# Mutations in a minibinder against a Flavobacterium heavy-metal-associated domain-containing protein

The target was a heavy-metal-associated domain-containing protein from Flavobacterium.

Target sequence: MIEIFRTNISKTTDARNMVLSLMSLYPTGKITFDLEDCDKVLRVETLRLKPDAIISLMQASGFACEILS

Starting binder sequence: MSQLELAIKMANAKSSKEFKEAADMLMKIRGLDTFSEKDKEIARAGVKIVVNEAKRKNISPKELLYQILKFLTKFKKAVEARRAAQ

Folding the sequences together gives this model.
């Protein structure tokens, strides 16, 4: 499963730290931020993907996150 | 119409006109509508290559959208860099 999200992460250090946090949720997942995108896109590829859990974790860390549609 | 729906329309387009219409709508959402007609033609050609590769690889619609957005971001940055150098 893959999902893409619009975020407000602009700093590479924040993106790296969020990758680590999301890896604790999805240890075998592929997690990528595209900070050059105007929407600061987060791409998550994993089994049993739960978008609401990803959104909640991002928001708990202080970042906006919603499914990009 | 959502960006995902536009990506699906491009993958399923039956004619060049259908493809161009969906590509132009997505490019407008992504901020490329103010580019020259020549640059927009190049962008549409690049998007078509991405769509054809996705069809050959049988990738999901969400992954297709991601690949199109990634291409458009790179293309947009290249055009902006060219303009800044003039």
């Amino acid at each position: 499963m893959i999902e893409i999200f619009r975020t407000n992460i602009s700093k590479t250090t924040d993106a790296r730290n969020m990758v680590l946090s999301l890896m604790s949720l999805y240890p075998t997942g592929k997690i990528t931020f595209d900070l050059e995108d105007c929407d600061k896109v987060l791409r998550v590829e994993t089994l049993r993907l739960k978008p609401d859990a990803i959104i909640s974790l991002m928001q708990a860390s202080g970042f906006a996150c919603e499914i990009l549609s | 119409m959502s960006q995902l729906e536009l990506a699906i329309k491009m993958a399923n387009a039956k004619s060049s006109k259908e493809f161009k219409e969906a590509a132009d709508m997505l490019m407008k959402i992504r901020g490329l509508d103010t580019f020259s007609e020549k640059d927009k033609e190049i962008a549409r050609a690049g998007v078509k290559i991405v769509v054809n590769e996705a069809k050959r690889k049988n990738i999901s619609p969400k992954e297709l959208l991601y690949q199109i957005l990634k291409f458009l971001t790179k293309f947009k940055k290249a055009v902006e860099a060219r303009r800044a150098a003039q």

All structures and binding effects described here were computed rather than measured, so experiments might show otherwise.

## p.Arg30Ile

The p.Arg30Ile mutant was a far poorer predicted binder than the starting design, which remained the baseline. Arg30, in binder helix 2, had formed salt bridges with Asp37 and Asp39 in an acidic target loop. With isoleucine there, the binder could not be placed reliably, probably because a short, uncharged side chain could pair with neither carboxylate.

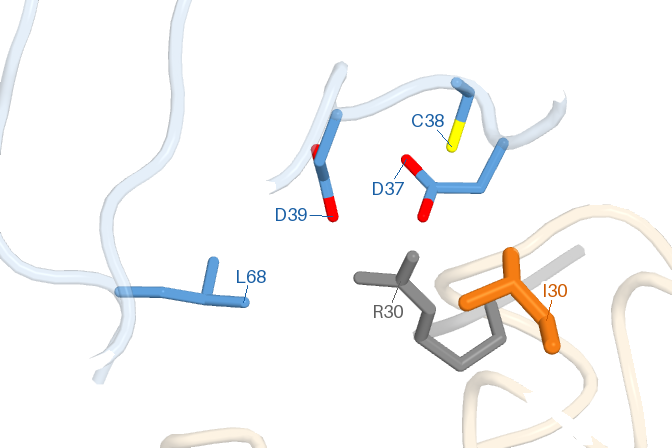
The p.Arg30Ile site, with the old side chain in gray, the new one in orange, and target Asp37, Cys38, Asp39 and Leu68 in blue. Each close-up shows one of several predicted models, with close polar atoms joined by dashes; some don't hold up in repeat predictions, and the text doesn't count them.

## p.Thr34Asn/p.Ala45Lys

Together, p.Thr34Asn/p.Ala45Lys were predicted to improve binding, and this mutant became the baseline. Binder position 34 lay in a loop and position 45 in helix 3, and neither engaged the target consistently before or after mutation. The contacts did not explain the gain, and the effects of the two mutations could not be separated.

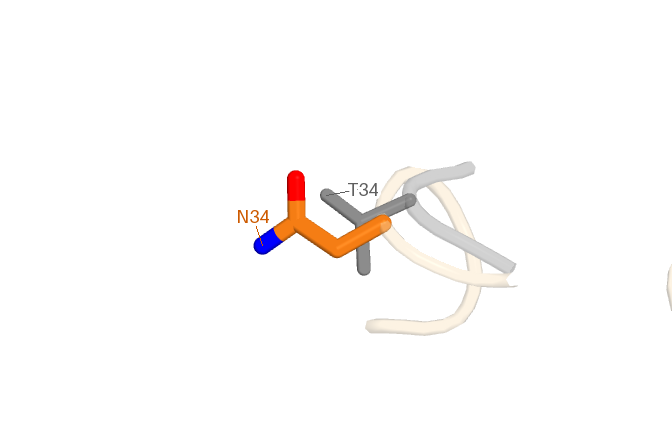
The p.Thr34Asn site, with no target residue near enough to show.

## p.Glu63Met/p.Tyr66Phe

The p.Glu63Met/p.Tyr66Phe mutant was far inferior by the score and was discarded. In binder helix 4, Glu63 had rested against target Ile2 and formed a salt bridge with Arg43. Binder Tyr66 had covered target Ile4, Asp34, Val41 and Arg43, hydrogen-bonding to Asp34. The mutant had no dependable binding mode. Both replacements kept nonpolar bulk but removed a polar group, suggesting that the carboxylate, the hydroxyl or both mattered.

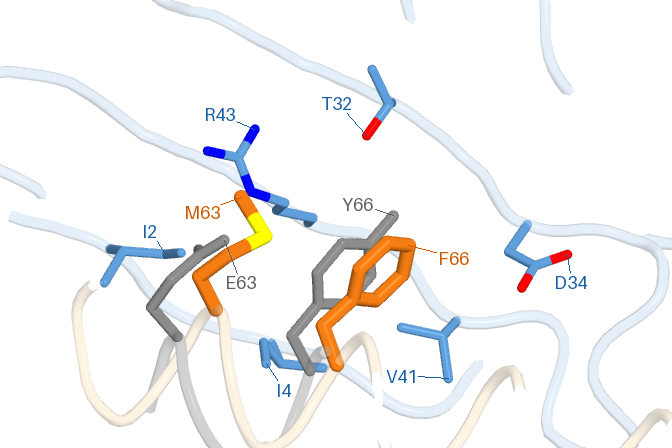
The p.Glu63Met/p.Tyr66Phe sites with target Ile2, Ile4, Thr32, Asp34, Val41 and Arg43.

## p.Arg30Asp/p.Lys62Ile

Combining p.Arg30Asp/p.Lys62Ile was predicted to diminish binding sharply, so the baseline stood. Binder Arg30 had paired with target Asp37 and Asp39, while Lys62 in helix 4 had contacted target Ile2 and formed a salt bridge with Glu3. The mutant's position on the target was uncertain. Aspartate would be expected to repel the acidic loop, and isoleucine could not pair with Glu3, so either mutation might have been responsible.

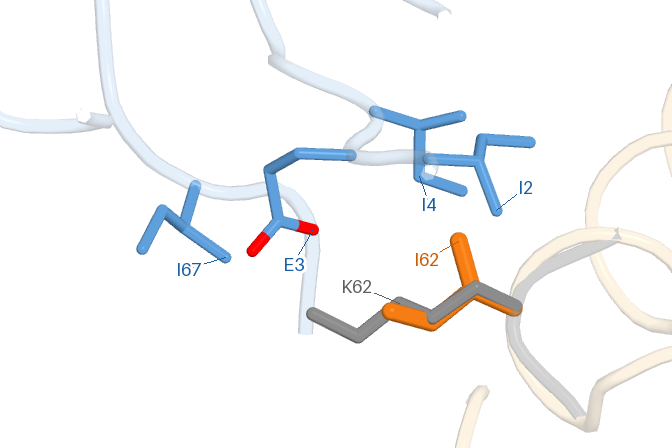
The p.Lys62Ile site with target Ile2, Glu3, Ile4 and Ile67, shown with the mutant superposed on the baseline pose.

## p.Leu69Val

The p.Leu69Val mutation gave a much poorer predicted binder and was not kept. Leu69, in binder helix 4, had only grazed target Asp37 and Leu68, and valine made similarly faint contact with Asp37 and Val41. Elsewhere, binder Ser2 lost its contact with target Ser69. These small shifts hardly explained so large an effect, although valine's shorter reach and lower helix propensity may have contributed.

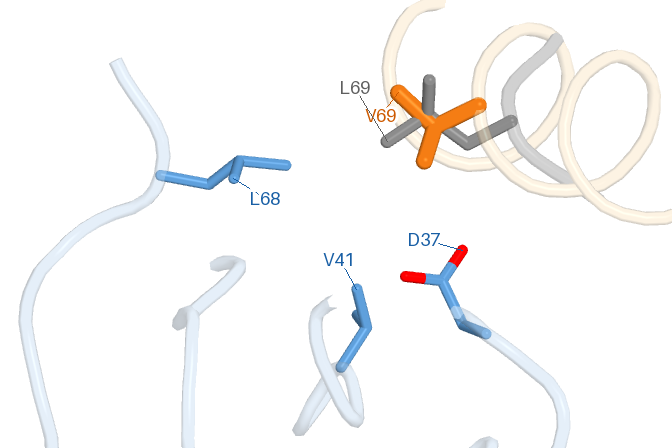
The p.Leu69Val site beside target Asp37, Val41 and Leu68.

## p.Arg30Tyr/p.Leu69Met

The pair p.Arg30Tyr/p.Leu69Met was predicted to impair binding severely and was dropped. The binder adopted a different pose, in which neither new residue held a stable contact. Gone were the salt bridges from binder Arg30 to target Asp37 and Asp39, and the light contacts of binder Leu69. This fitted a need for positive charge at position 30, though the methionine could also have played a part.

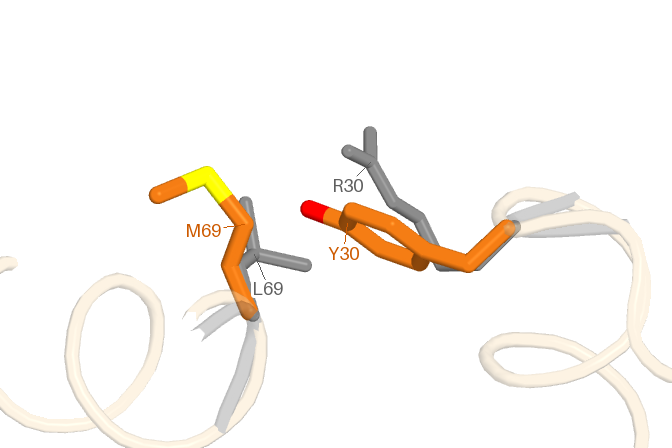
The p.Arg30Tyr/p.Leu69Met sites, with the baseline binder superposed on the new pose and no target residue near enough to show.

## p.Thr73Arg

By the score, p.Thr73Arg was inferior to the baseline, which was retained. Thr73, in binder helix 4, had lain against target Glu36 and hydrogen-bonded to Asp37. Arginine contacted target Asp34, Glu36 and Asp37, forming salt bridges with the first two, but binder Tyr66 lost both its packing and its hydrogen bond with Asp34. Arginine thus appeared to compete with the tyrosine for one partner, at a cost that the new salt bridges did not repay.

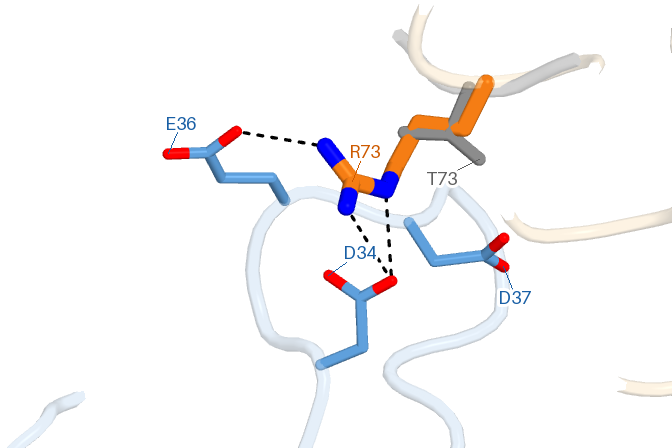
The p.Thr73Arg site with target Asp34, Glu36 and Asp37.

## p.Tyr66Gln

The p.Tyr66Gln mutant was a far poorer predicted binder and was set aside. Binder Tyr66 had spanned target Ile4, Val41 and Arg43 while hydrogen-bonding to Asp34. Glutamine found no lasting partner, and the binder sat differently on the target. Because glutamine can also donate hydrogen bonds, the result suggested that polarity alone was insufficient without the reach and broad face of the aromatic ring.

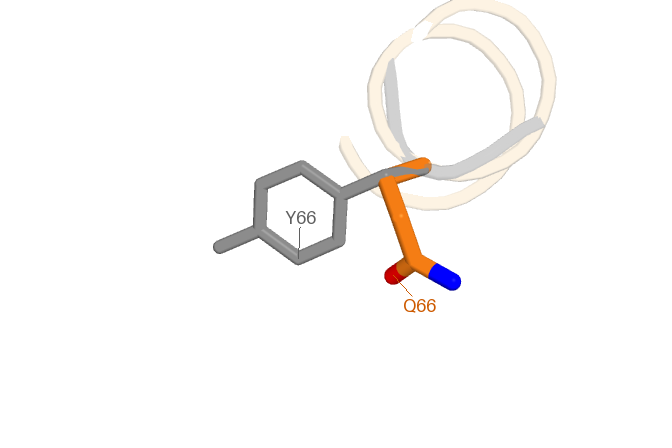
The p.Tyr66Gln site, with the baseline binder overlaid on the new pose and no target residue within drawing range.

## p.Ser2Thr/p.Tyr66Ile

Introducing p.Ser2Thr/p.Tyr66Ile was predicted to diminish binding greatly, and neither mutation was carried forward. Ser2, in the binder's N-terminal loop, had contacted target Ser69, and binder Tyr66 had lain across the target's strands. No reliable complex emerged. Isoleucine offered hydrophobicity without a flat ring or a donor for target Asp34, a plausible cause, although the effect of the threonine was not isolated.

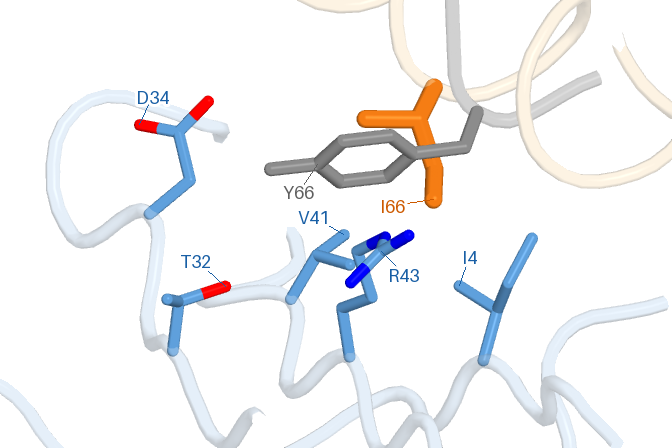
The p.Tyr66Ile site with target Ile4, Thr32, Asp34, Val41 and Arg43.

## p.Ser60Pro

The p.Ser60Pro mutation was predicted to boost binding and joined p.Thr34Asn/p.Ala45Lys in the baseline. Ser60, in the binder loop preceding helix 4, had brushed target Ile2, whereas proline made no persistent contact. Binder Lys62 gained a hydrogen bond to the backbone of target Leu68, while binder Ser2 and Gln3 lost their packing against target Ser69, and Gln3 its hydrogen bond to that backbone. Proline restricts backbone rotation and may have settled the start of helix 4 in a more favorable position.

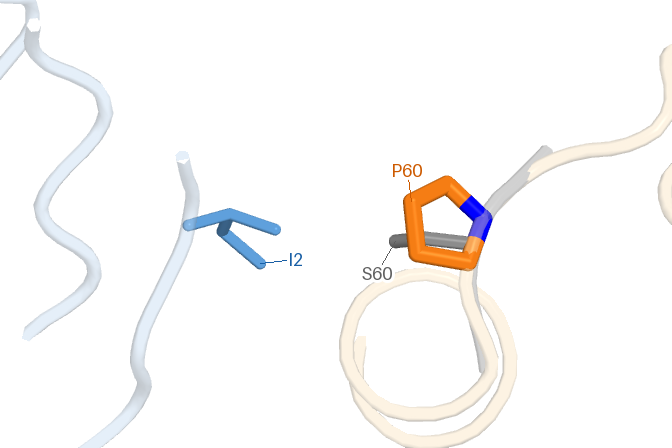
The p.Ser60Pro site beside target Ile2.

## p.Glu63Leu/p.Tyr66Trp

The p.Glu63Leu/p.Tyr66Trp mutant proved far inferior by the score, leaving the baseline unchanged. Binder Leu63 only skimmed target Ile2 and Arg43, without the former salt bridge. Tryptophan kept the tyrosine's packing partners and added target Thr32, but lacked the hydrogen bond to Asp34. Binder Lys62 and Leu69 also lost their hold on target Leu68, although binder Gln3 regained its hydrogen bond to target Ser69. A larger ring apparently could not offset the lost interactions.

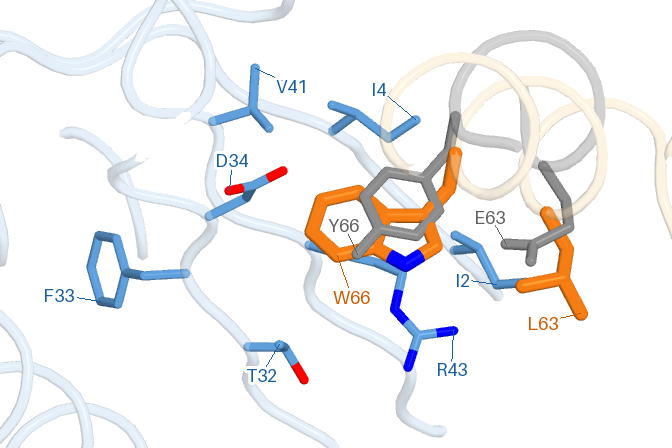
The p.Glu63Leu/p.Tyr66Trp sites with target residues including Ile2, Ile4, Thr32, Asp34, Val41 and Arg43.

## p.Gln3Thr/p.Lys62Leu

With p.Gln3Thr/p.Lys62Leu, the design was a much poorer predicted binder and was not retained. Gln3, in binder helix 1, had made only glancing contacts. Binder Lys62 had lain along target Ile2, Glu3 and Ile4, with a salt bridge to Glu3 and a hydrogen bond to the Leu68 backbone. The mutant could not be positioned with confidence. Loss of the lysine's amino group seemed the likelier cause, but neither mutation was examined alone.

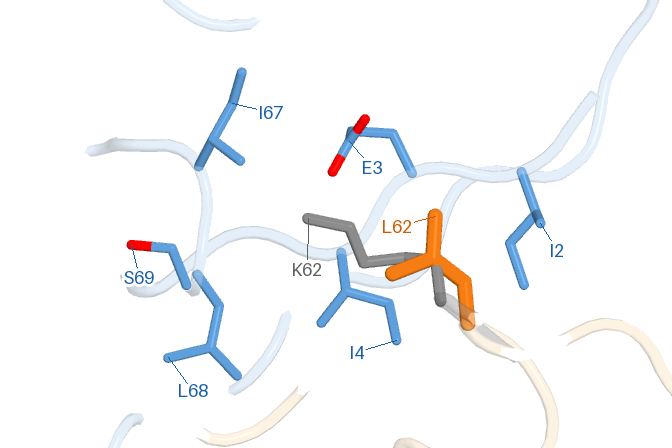
The p.Lys62Leu site with target Ile2, Glu3, Ile4, Ile67, Leu68 and Ser69.

## p.Gln3Glu/p.Leu69Met

The mutations p.Gln3Glu/p.Leu69Met were predicted to impair binding substantially and were discarded. Binder Gln3 had lightly touched target Arg6, Asp39, Leu68 and Ser69. Glutamate formed a salt bridge with Arg6 and a hydrogen bond between its backbone and that of Ser69, but sat near the negative Asp39. Binder Arg30 also came close to the positive target Arg6. Methionine, like leucine, rested on target Leu68. Repulsion between like charges may have outweighed the new bonds, though a cost from methionine could not be excluded.

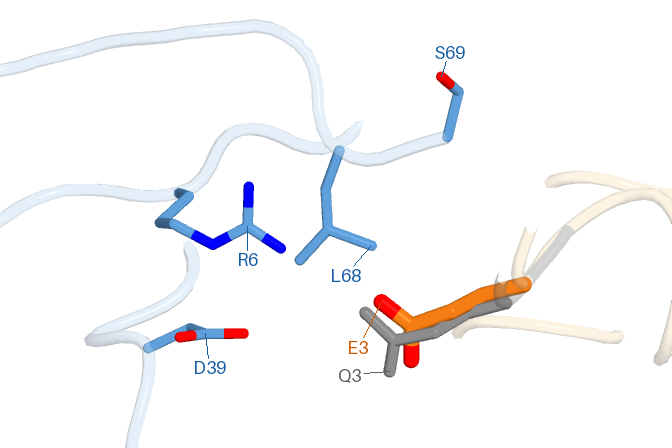
The p.Gln3Glu site with target Arg6, Asp39, Leu68 and Ser69.

## p.Asp24Asn/p.Ile49Lys

The p.Asp24Asn/p.Ile49Lys mutant was superior by the score and became the baseline. Neither binder position 24 in helix 2 nor position 49 in helix 3 had a regular target partner, before or after, so direct contacts offered no explanation. Both mutations made the binder more positive, which might have suited the acidic target site at long range, but effects on the binder's own fold were also possible.

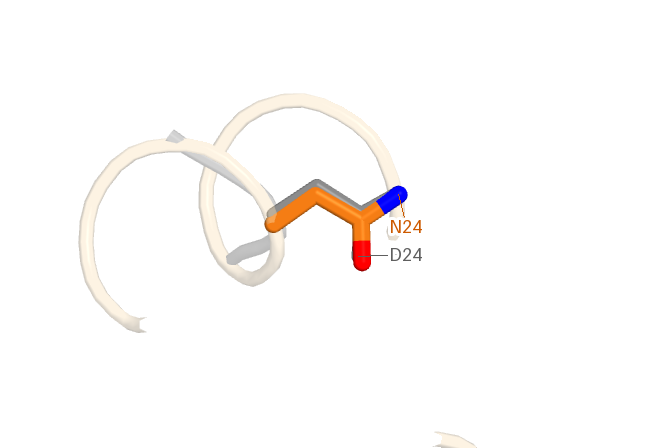
The p.Asp24Asn site, with no target residue close enough to appear.

## p.Leu69Pro

The p.Leu69Pro mutation was predicted to diminish binding steeply and was not adopted. Binder Leu69 had leaned on target Leu68, whereas proline scarcely reached Asp37. Binder Lys62 lost its hydrogen bond to target Leu68, and binder Tyr66 disengaged from target Asp34. Lacking a backbone amide hydrogen, proline probably distorted helix 4 from within, unlike the proline in the preceding loop.

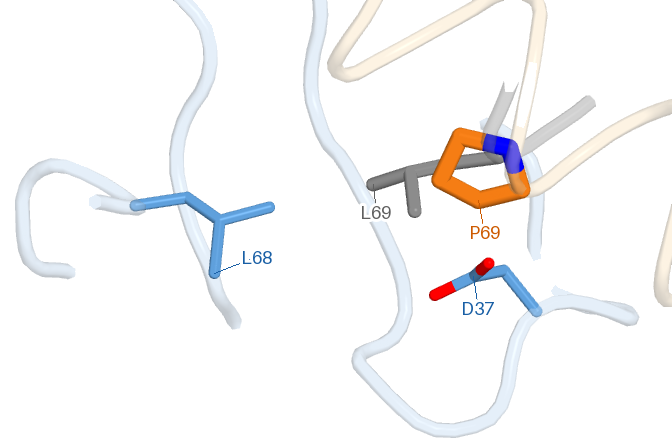
The p.Leu69Pro site beside target Asp37 and Leu68.

## p.Lys62Arg/p.Tyr66Leu

The p.Lys62Arg/p.Tyr66Leu mutant was a far poorer predicted binder, and the baseline held. Binder Lys62 had linked target Glu3, Ile4 and the Leu68 backbone, next to the patch covered by binder Tyr66. No convincing arrangement was found for the mutant. Leucine lacked the ring and the hydroxyl for target Asp34, consistent with the other replacements of Tyr66. Arginine preserved the charge, but whether it would be tolerated alone remained unknown.

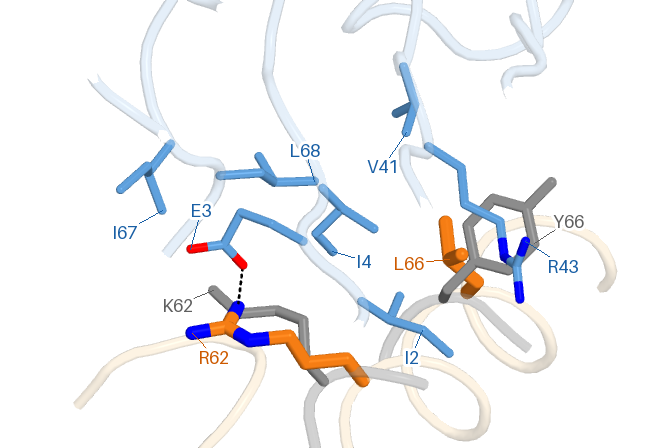
The p.Lys62Arg/p.Tyr66Leu sites with target residues including Glu3, Ile4, Val41, Arg43 and Leu68.

## p.Leu69Ser/p.Thr73Ser

By the score, p.Leu69Ser/p.Thr73Ser was greatly inferior, and the pair was dropped. Binder Ser73 kept the hydrogen bond to target Asp37 and packed against that residue instead of Glu36. Serine at binder position 69 gave up target Leu68 for a marginal contact with Asp37. Binder Lys62 lost its interactions with target Ile4 and Leu68, while binder Gln3 gained contact with target Ser69. The smaller side chains presumably supported helix 4 less well against the target.

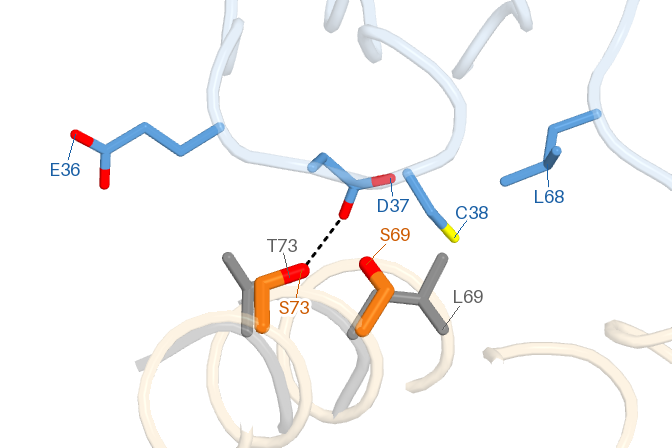
The p.Leu69Ser/p.Thr73Ser sites with target Glu36, Asp37, Cys38 and Leu68.

## p.Glu63Arg

The p.Glu63Arg mutation was predicted to impair binding heavily and was not kept. Binder Glu63 had contacted target Ile2 and paired with Arg43. Arginine instead placed a positive charge beside Arg43 while forming a salt bridge with target Glu45. Binder Lys62 and Leu69 lost their interactions with target Leu68, and binder Gln3 came to rest on target Ser69. The new salt bridge seemingly did not compensate for turning an attraction into a repulsion.

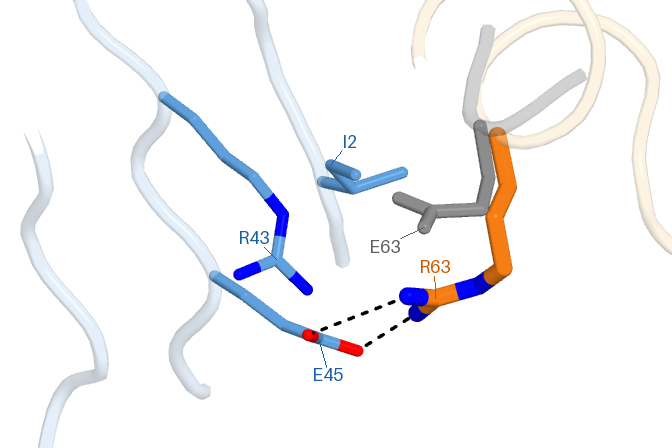
The p.Glu63Arg site with target Ile2, Arg43 and Glu45.

## p.Ala11Tyr/p.Ile59Leu

The combination p.Ala11Tyr/p.Ile59Leu was predicted to leave binding about the same, so the baseline was retained. Binder position 11 in helix 1 and position 59 in a loop made no sustained target contact in either design. A hydrogen bond appeared between the backbones of binder Gln3 and target Ser69, without evident benefit.

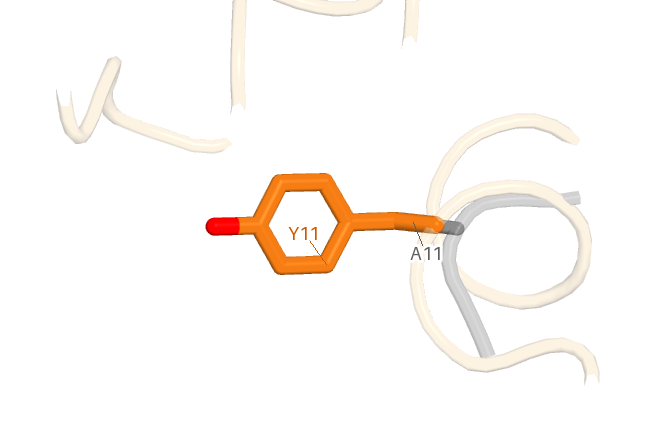
The p.Ala11Tyr site, with no target residue near enough to draw.

## The combined design: p.Asp24Asn/p.Thr34Asn/p.Ala45Lys/p.Ile49Lys/p.Ser60Pro

The best design overall carried these five mutations. It was a far better predicted binder than the starting design, and its interface was modelled with confidence.

Final binder sequence: MSQLELAIKMANAKSSKEFKEAANMLMKIRGLDNFSEKDKEIARKGVKKVVNEAKRKNIPPKELLYQILKFLTKFKKAVEARRAAQ

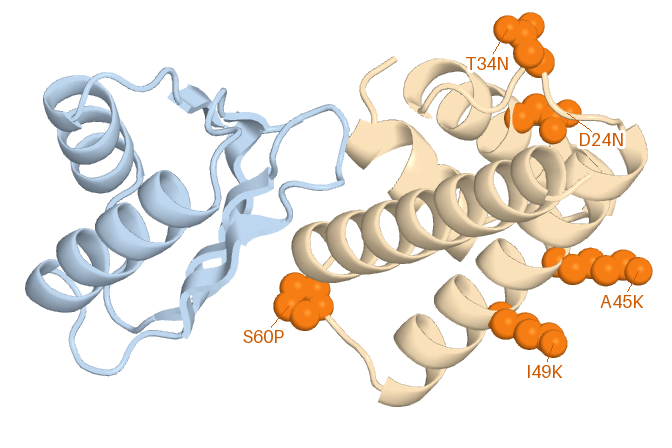
The whole final complex, with the target in pale blue, the binder in pale orange and the side chains that differ from the start as orange spheres.

## What the predictions favored

The predictions favored an interface carried by binder helix 4. At its center, position 66 called for tyrosine, whose ring covered target Ile4, Val41 and Arg43 and whose hydroxyl reached Asp34. Binder Lys62 supplied a positive charge for target Glu3 and a donor for the Leu68 backbone, and binder Glu63 a negative charge for target Arg43. Binder Leu65 and Leu69 provided nonpolar packing against target Ile4 and Leu68, respectively. The target's acidic loop was met by binder Arg30 from helix 2, pairing with Asp37 and Asp39, by the compact Thr73, hydrogen-bonding to Asp37, and by Lys77, resting on Glu36. Binder Leu65 and Lys77 were never varied, and Lys62 only alongside other positions, so their requirements were less certain.

The predictions argued against removing or reversing the paired charges, replacing binder Tyr66 or Leu69 even with similar residues, and placing proline inside helix 4. New salt bridges did not help when they displaced an existing hydrogen bond or brought like charges together. The favored course was to preserve the contacting residues and adjust positions outside them, with a proline in the loop before helix 4 and paired mutations that, among other effects, made the binder more positive.